# Recognition of a flavodoxin domain by a helical minibinder

A protein surface that mixes hydrocarbon with charge poses a double problem: a partner must cover the nonpolar groups closely without stranding the charged ones away from water. The site considered here, on a flavodoxin domain-containing protein from a Caldilineaceae bacterium, was of this kind, with methionines and aromatic rings lying near arginines. All structures and binding effects described were computed, and none was measured.

Target sequence: MDIRIIYDSEFGNTARIAEAIAQGARTAAANADHVTLHHISDVQPEQVLAADLLVIGSPTQGFRPTAPVRTLLSKLPRTGLAGKAVAAFDTRFTEEEIKSIGRMLSTMVDLFGYAAPRLADTAGKKGARLLVPPEGFYVGGKEGPLLEGELARAEAWGAHLLGE

Starting binder, 74 residues: NRRRDRRRYRRRLRAYKDAIVAFLRHDMDDEYVDAFKKVFKEHARDAPEERGDRLLGELRFFREFLGHNAYLRA

Here is the predicted structure of the unmutated complex.
Amino acid sequence: MDIRIIYDSEFGNTARIAEAIAQGARTAAANADHVTLHHISDVQPEQVLAADLLVIGSPTQGFRPTAPVRTLLSKLPRTGLAGKAVAAFDTRFTEEEIKSIGRMLSTMVDLFGYAAPRLADTAGKKGARLLVPPEGFYVGGKEGPLLEGELARAEAWGAHLLGE
Amino acid sequence: NRRRDRRRYRRRLRAYKDAIVAFLRHDMDDEYVDAFKKVFKEHARDAPEERGDRLLGELRFFREFLGHNAYLRA
Repeated sequence: MDIRIIYDSEFGNTARIAEAIAQGARTAAANADHVTLHHISDVQPEQVLAADLLVIGSPTQGFRPTAPVRTLLSKLPRTGLAGKAVAAFDTRFTEEEIKSIGRMLSTMVDLFGYAAPRLADTAGKKGARLLVPPEGFYVGGKEGPLLEGELARAEAWGAHLLGE
Repeated sequence: NRRRDRRRYRRRLRAYKDAIVAFLRHDMDDEYVDAFKKVFKEHARDAPEERGDRLLGELRFFREFLGHNAYLRA
């Protein structure tokens, strides 16, 4: 089973989550060498199409994945992910942080959501099967840090993708 | 002066709103623009003077939260 974890990261928090997911997946995998981790800048569409399980992660920016992640997915053929499994994750502010900023922002977040559900939806429209619900990991502010326990939760989530 | 403060507030509010609309129109679509305008109008209407500094703060943070900067506008 070829498992490719692809992520974008602006401040390093999404990268740390991706690394933890990879660690968890490698612990659970029959062959850890088949779990590979790739920054979005190092990925071509052909590498995405080679995976059996595609794990895609991005920080949430403007209710969406980053532009490089969106661009990569847009380059895939309409049915390019047919027969493949996908899992999606993002990094996001806590509900408490959003509410502390204001009610207008909270309403906009409720209406437009986060990066991971959009990644899952886009991959599904390309034919992928969603393996687990999209997952969000919390940062304490724009540049982080990740909230306590989130790296451990990401590792567990990575192992869970492979049945534990 | 309450009158001078209100003019200054409205000018700043409009400037942030217009910047966000421009970003959403450029990098997203009209659905996002329409939704933002509706939410903005509702929140500006409810208690504008009482929420002036908070609403400006939300708009400033929202613009920065989008990860957008002035280079996309130039």

The starting binder met the site mainly with its second and third helices, and served as the best design so far until a mutant surpassed it.

1. Ala35Leu/Val39Asp altered the binder's second helix, where Ala35 lay against the target's Phe112 and Val39 against its Met104, Thr107 and Met108. The result was a predicted loss. No reliable bound arrangement emerged. A carboxylate probably suited the methionines poorly, although the bulkier leucine could also have contributed.

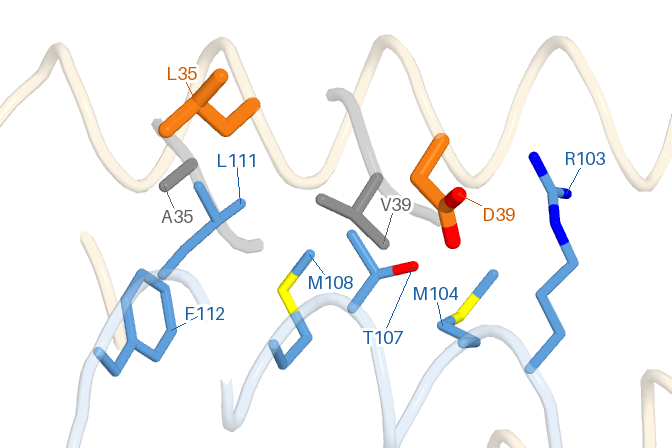
Val39Asp and Ala35Leu near the target's Met104, Met108 and Phe112, with old side chains gray, new ones orange and target residues blue. Only one of the repeated predictions is pictured each time, with dashes for its possible hydrogen bonds; the text counts only contacts that most of the models share.

2. Arg54Ile/Leu66Thr changed the third helix. Arg54 had grazed target residues Ser100, Ile101 and Gly102, while Leu66 rested on the target's Gly62. This mutant showed a predicted loss and could not be placed with confidence. Both new residues branch at the β-carbon, which may have strained the helix.

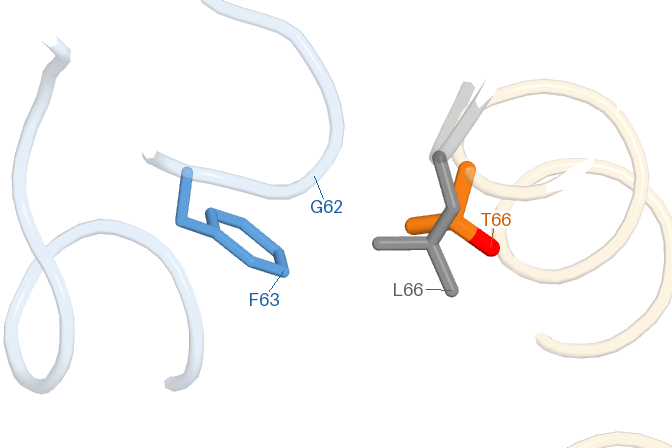
Leu66Thr beside the target's Gly62 and Phe63.

3. Phe61Gly removed a ring that contacted the target's Phe93, Ile101 and Leu105. A predicted gain followed, making this the best design so far. The glycine only brushed Ile101, but the binder shifted: its Met28 reached the target's Gly62 and Phe63, and its Glu31 reached Phe112, while Val39 and Glu58 gave up some contacts. The ring had perhaps obstructed a better overall fit.

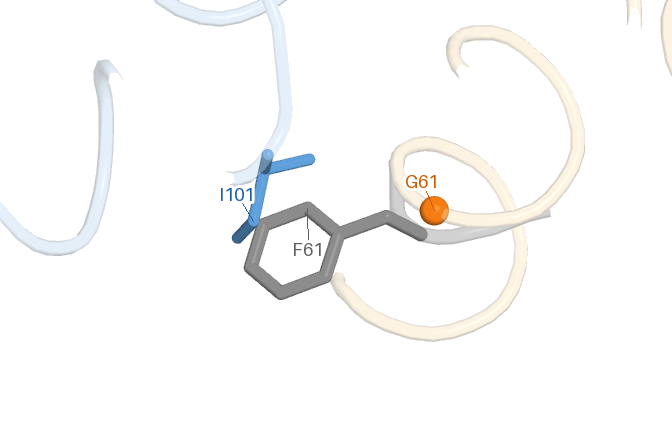
Phe61Gly near the target's Ile101, with the earlier binder superimposed on the mutant's pose.

4. Leu59Lys/Phe62Leu replaced two binder residues that touched the target's Met104; Phe62 also met Leu105 and Met108. The predicted loss was large, with no dependable binding geometry. Introducing a charge and shrinking a ring could each have spoiled this nonpolar contact.

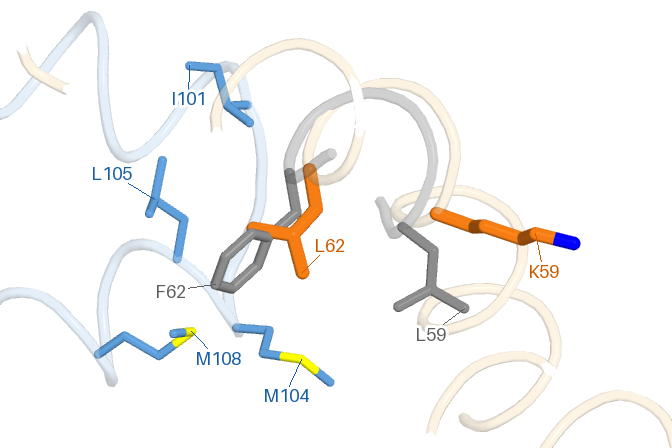
Phe62Leu and Leu59Lys near the target's Met104, Leu105 and Met108.

5. Phe36Tyr/Phe62Asn made two binder side chains more polar. Both rings had contacted the target's Met108, and Phe62 also covered Met104 and Leu105. A large predicted loss resulted, and the binder's position became uncertain. A hydroxyl or an amide would probably have shed water here without finding a good hydrogen-bonding partner.

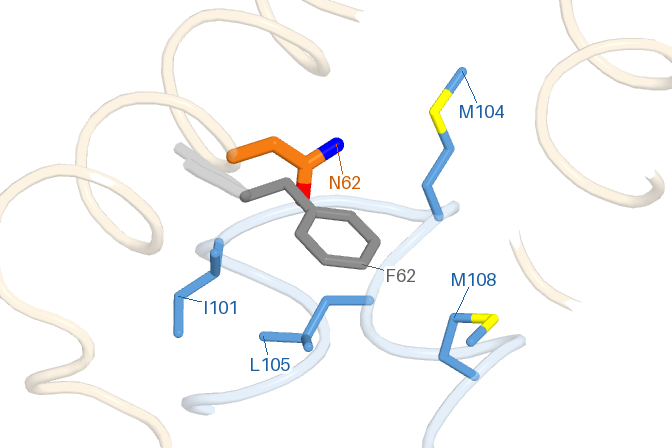
Phe62Asn facing the target's Met104, Leu105 and Met108.

6. Leu59Phe/Phe65Gln exchanged the binder's leucine on target Met104 and the ring that now lay against target Phe93, Ile101 and Leu105. The pair brought a large predicted loss and left no credible model of the complex. Glutamine probably could not replace the aromatic surface, though crowding at position 59 was also possible.

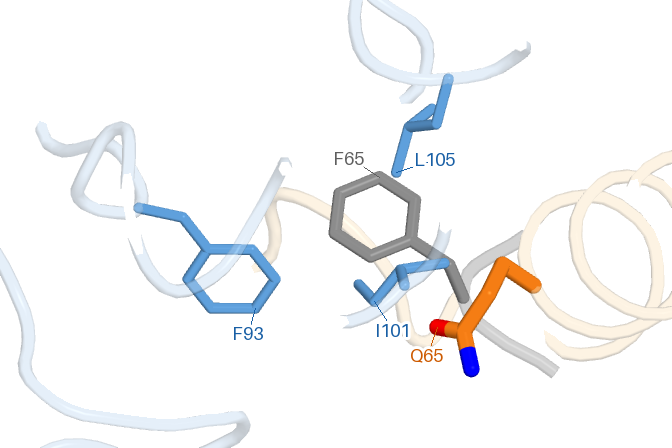
Phe65Gln near the target's Phe93, Ile101 and Leu105.

7. Ala35Phe/Phe36Trp enlarged neighboring binder residues, both touching the target's Met108, with Ala35 also on Phe112. The mutant suffered a large predicted loss. Those contacts nevertheless persisted, Phe35 added the target's Leu111, and binder Glu64 formed a salt bridge with target Lys142, although binder Leu55 left Met104. The contacts did not explain the outcome; the added bulk may have fitted poorly.

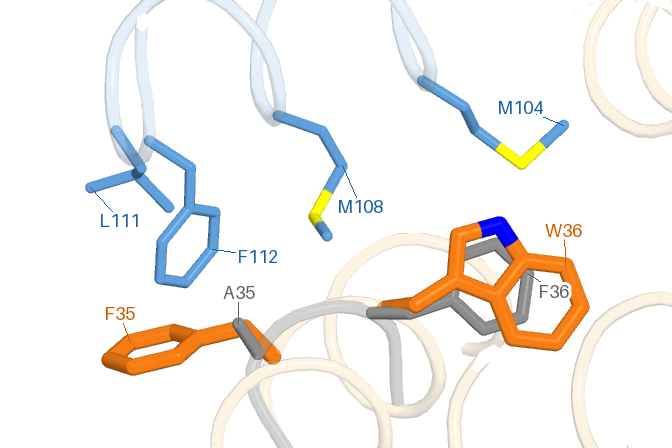
Ala35Phe and Phe36Trp beside the target's Met108, Leu111 and Phe112.

8. Arg73Val/Ala74Leu modified the binder's tail, where Arg73 skimmed the target's Glu10 and Gln61 and Ala74 had no lasting partner. Predicted binding was essentially unchanged, and neither substitution was kept. The new residues made no stable contact, and binder Leu72 left Gln61, suggesting that the tail contributed little.

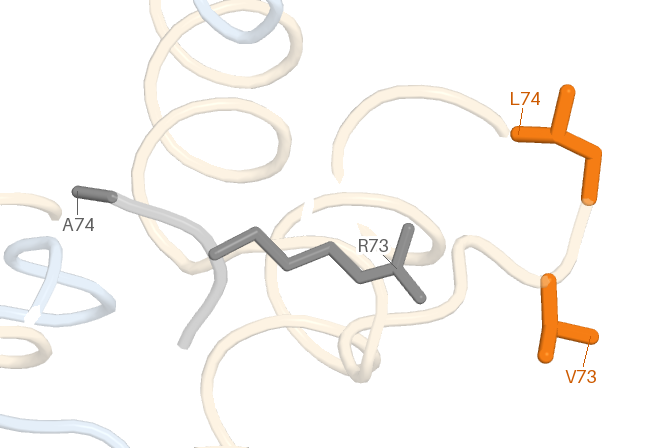
Ala74Leu and Arg73Val in superimposed models, with no target residue near enough to be drawn.

9. Phe62Leu, made alone, shrank the binder's ring on target Met104, Leu105 and Met108. It produced a predicted loss. Leucine retained the latter two contacts but missed Met104, as binder Glu58 now did too. Nonpolar character was apparently insufficient without the ring's reach. The larger loss in mutant 4 implied an additional cost from Leu59Lys.

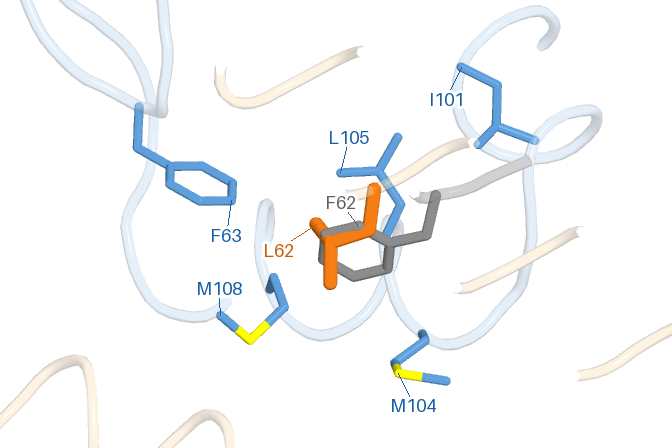
Phe62Leu among the target's Phe63, Met104, Leu105 and Met108.

10. Arg73Trp/Ala74Tyr put aromatic rings in the binder's tail, replacing the arginine that lightly touched target Glu10 and Gln61 and the unengaged alanine. The prediction hardly moved, and the pair was set aside. Neither ring settled on the target, presumably because this loop held them against no complementary surface.

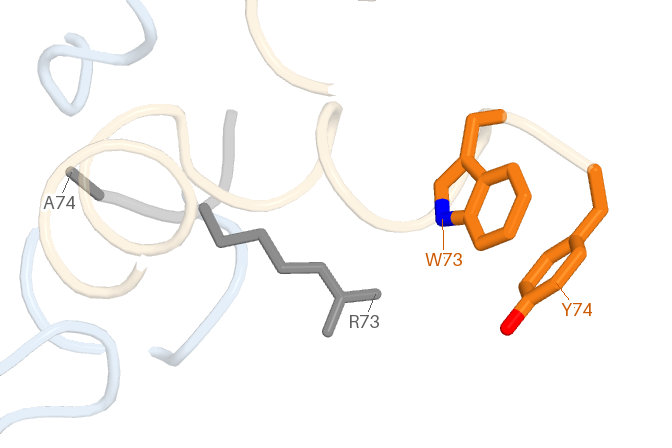
Arg73Trp and Ala74Tyr in superimposed models, with no target residue within drawing range.

11. Phe65Tyr/Leu66Ala added a hydroxyl to the binder's ring on target Phe93, Ile101 and Leu105, and shortened a leucine that no longer made steady contact. This gave a predicted gain and became the best design so far. Tyr65 hydrogen-bonded to the backbone of target Gly62 and lay against that residue, Phe63, Leu105 and Val109; Ala66 remained unengaged. A ring with a satisfied polar tip plausibly suited this junction of loop and helix, though the substitutions were not tested separately.

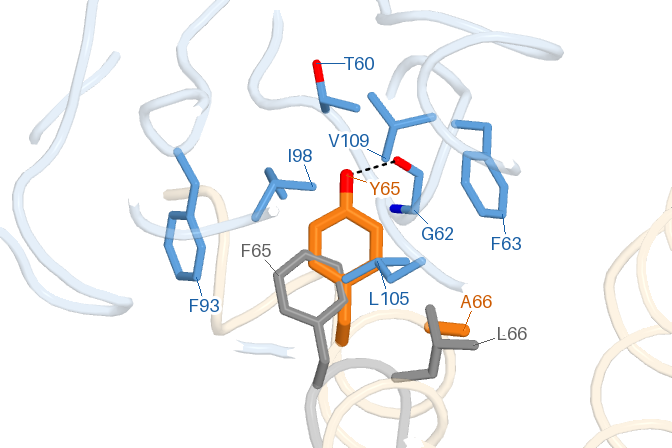
Phe65Tyr and Leu66Ala near the target's Gly62, Phe63, Leu105 and Val109.

12. Glu31Met/Phe36Tyr changed the binder residues resting on target Phe112 and Met108, respectively. The outcome was a large predicted loss. Met31 scarcely reached Phe112, while Tyr36 stayed on Met108 without gaining a hydrogen bond to the target. Binder Tyr32 lost the target's Phe63 and Arg64, and Ala35 lost Met108. An unpartnered hydroxyl may have disturbed the helix's fit, but the methionine could have shared responsibility.

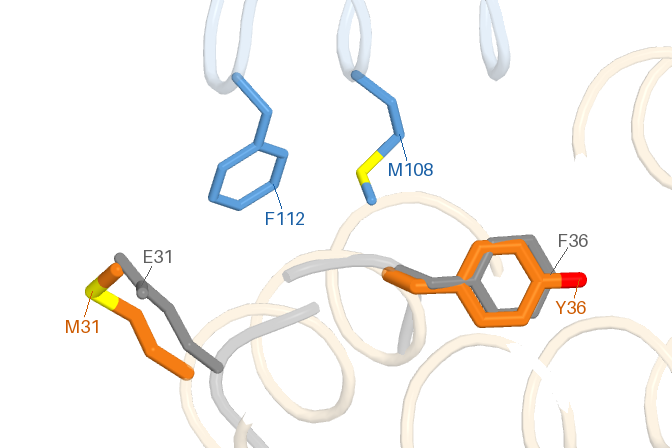
Phe36Tyr and Glu31Met beside the target's Met108 and Phe112.

13. Tyr65Glu/Leu72Glu introduced two acids into the binder. Tyr65 had bonded to the target's Gly62 backbone amid nonpolar side chains, whereas Leu72 only grazed target Phe11, Phe93 and Lys142. A large loss was predicted, and no convincing placement remained. Substituting a charge for the closely surrounded ring was the likelier cause.

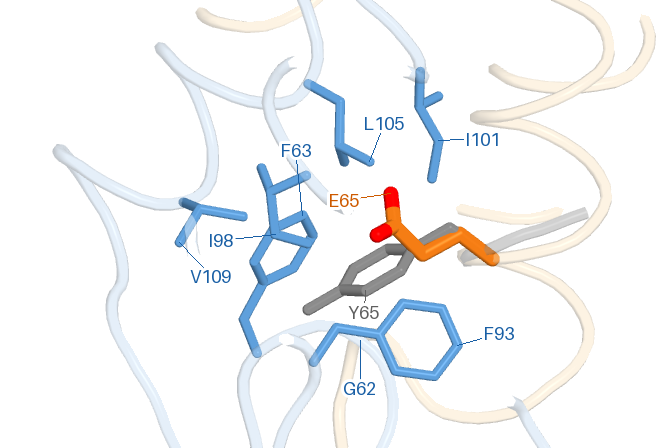
Tyr65Glu near the target's Gly62, Phe63, Leu105 and Val109, with the mutant overlaid on the earlier pose.

14. Met28Lys/Phe62Leu replaced the binder's methionine on target Phe63 and its ring on target Met104, Leu105 and Met108. The mutant incurred a large predicted loss and lacked a well-defined bound position. Since Phe62Leu alone had cost less, albeit in an earlier design, the lysine probably added a penalty, perhaps by bringing positive charge near the target's Arg64.

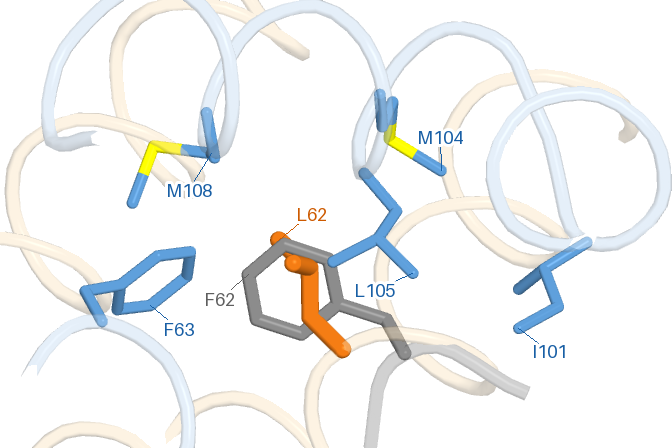
Phe62Leu near the target's Met104, Leu105 and Met108, with the mutant overlaid on the earlier pose.

15. Asp27Glu/His43Glu altered binder residues beside two target arginines. Asp27 made a backbone hydrogen bond to Arg64, and His43 lay against Arg103 and Met104. With a predicted gain, this became the best design so far. Those contacts survived, and salt bridges joined Glu27 to Arg64 and Glu43 to Arg103. Together the charge pairs apparently outweighed the loss of binder Glu58's hydrogen bonds to the target backbone.

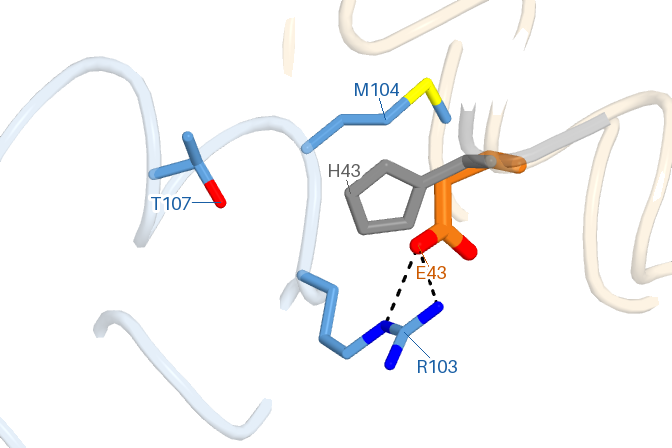
His43Glu beside the target's Arg103, Met104 and Thr107.

16. Glu31Arg/Gly52Leu reversed the charge of a binder residue on target Phe112 and replaced a third-helix glycine that had no steady target contact. The pair yielded a predicted gain and was retained. Arg31 only brushed Phe112 and Leu52 found no lasting partner, so the contacts offered no explanation. Leucine, which favors helices more than glycine does, may have steadied the binder itself.

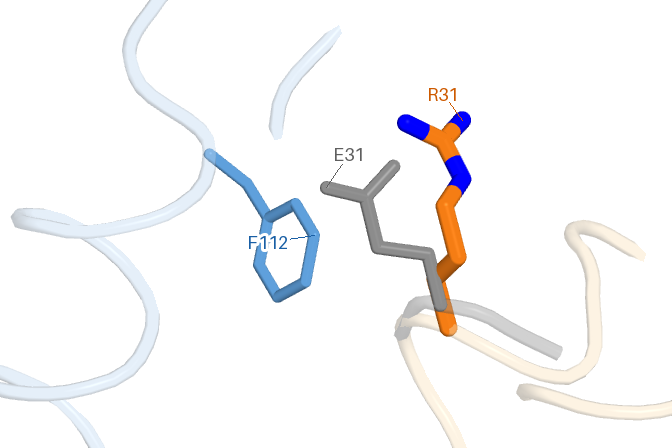
Glu31Arg near the target's Phe112.

Mutant 16 was the best design overall, with a confidently modelled interface and a large predicted gain over the start. It carried Asp27Glu/Glu31Arg/His43Glu/Gly52Leu/Phe61Gly/Phe65Tyr/Leu66Ala.

Final binder: NRRRDRRRYRRRLRAYKDAIVAFLRHEMDDRYVDAFKKVFKEEARDAPEERLDRLLGELRGFREYAGHNAYLRA

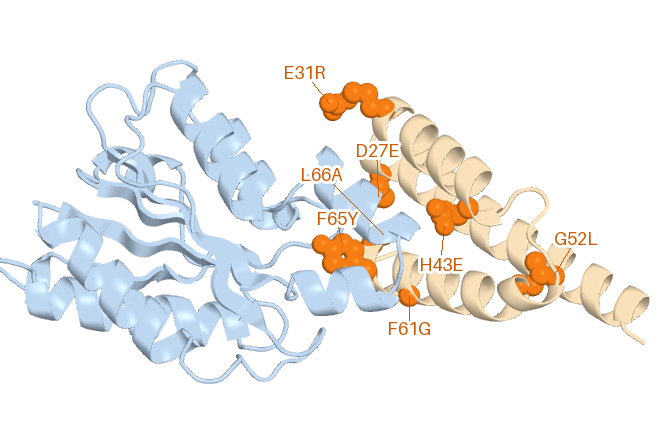
The final complex, with the target pale blue, the binder pale orange and side chains differing from the start shown as orange spheres.

The predictions favored a closely fitted nonpolar center over the target's Met104, Leu105 and Met108, supplied by the binder's Phe36, Val39, Leu59 and especially Phe62. Beside it, binder Met28 and Tyr32 covered target Phe63, and Tyr32 and the small Ala35 met Phe112. Position 65 appeared to need an aromatic ring; in the final model its tyrosine lay against target Phe63, Phe93, Leu105 and Val109, though the hydrogen bond seen in mutant 11 was no longer evident. At the edges, glutamates at binder positions 27 and 43 paired with target Arg64 and Arg103, and glycine was preferred to phenylalanine at position 61.

The predictions disfavored shrinking Phe62 and, on the evidence of paired substitutions, placing charges or unpartnered polar groups in the center or enlarging positions 35 and 36 together. Nonpolar additions to the tail offered no predicted benefit.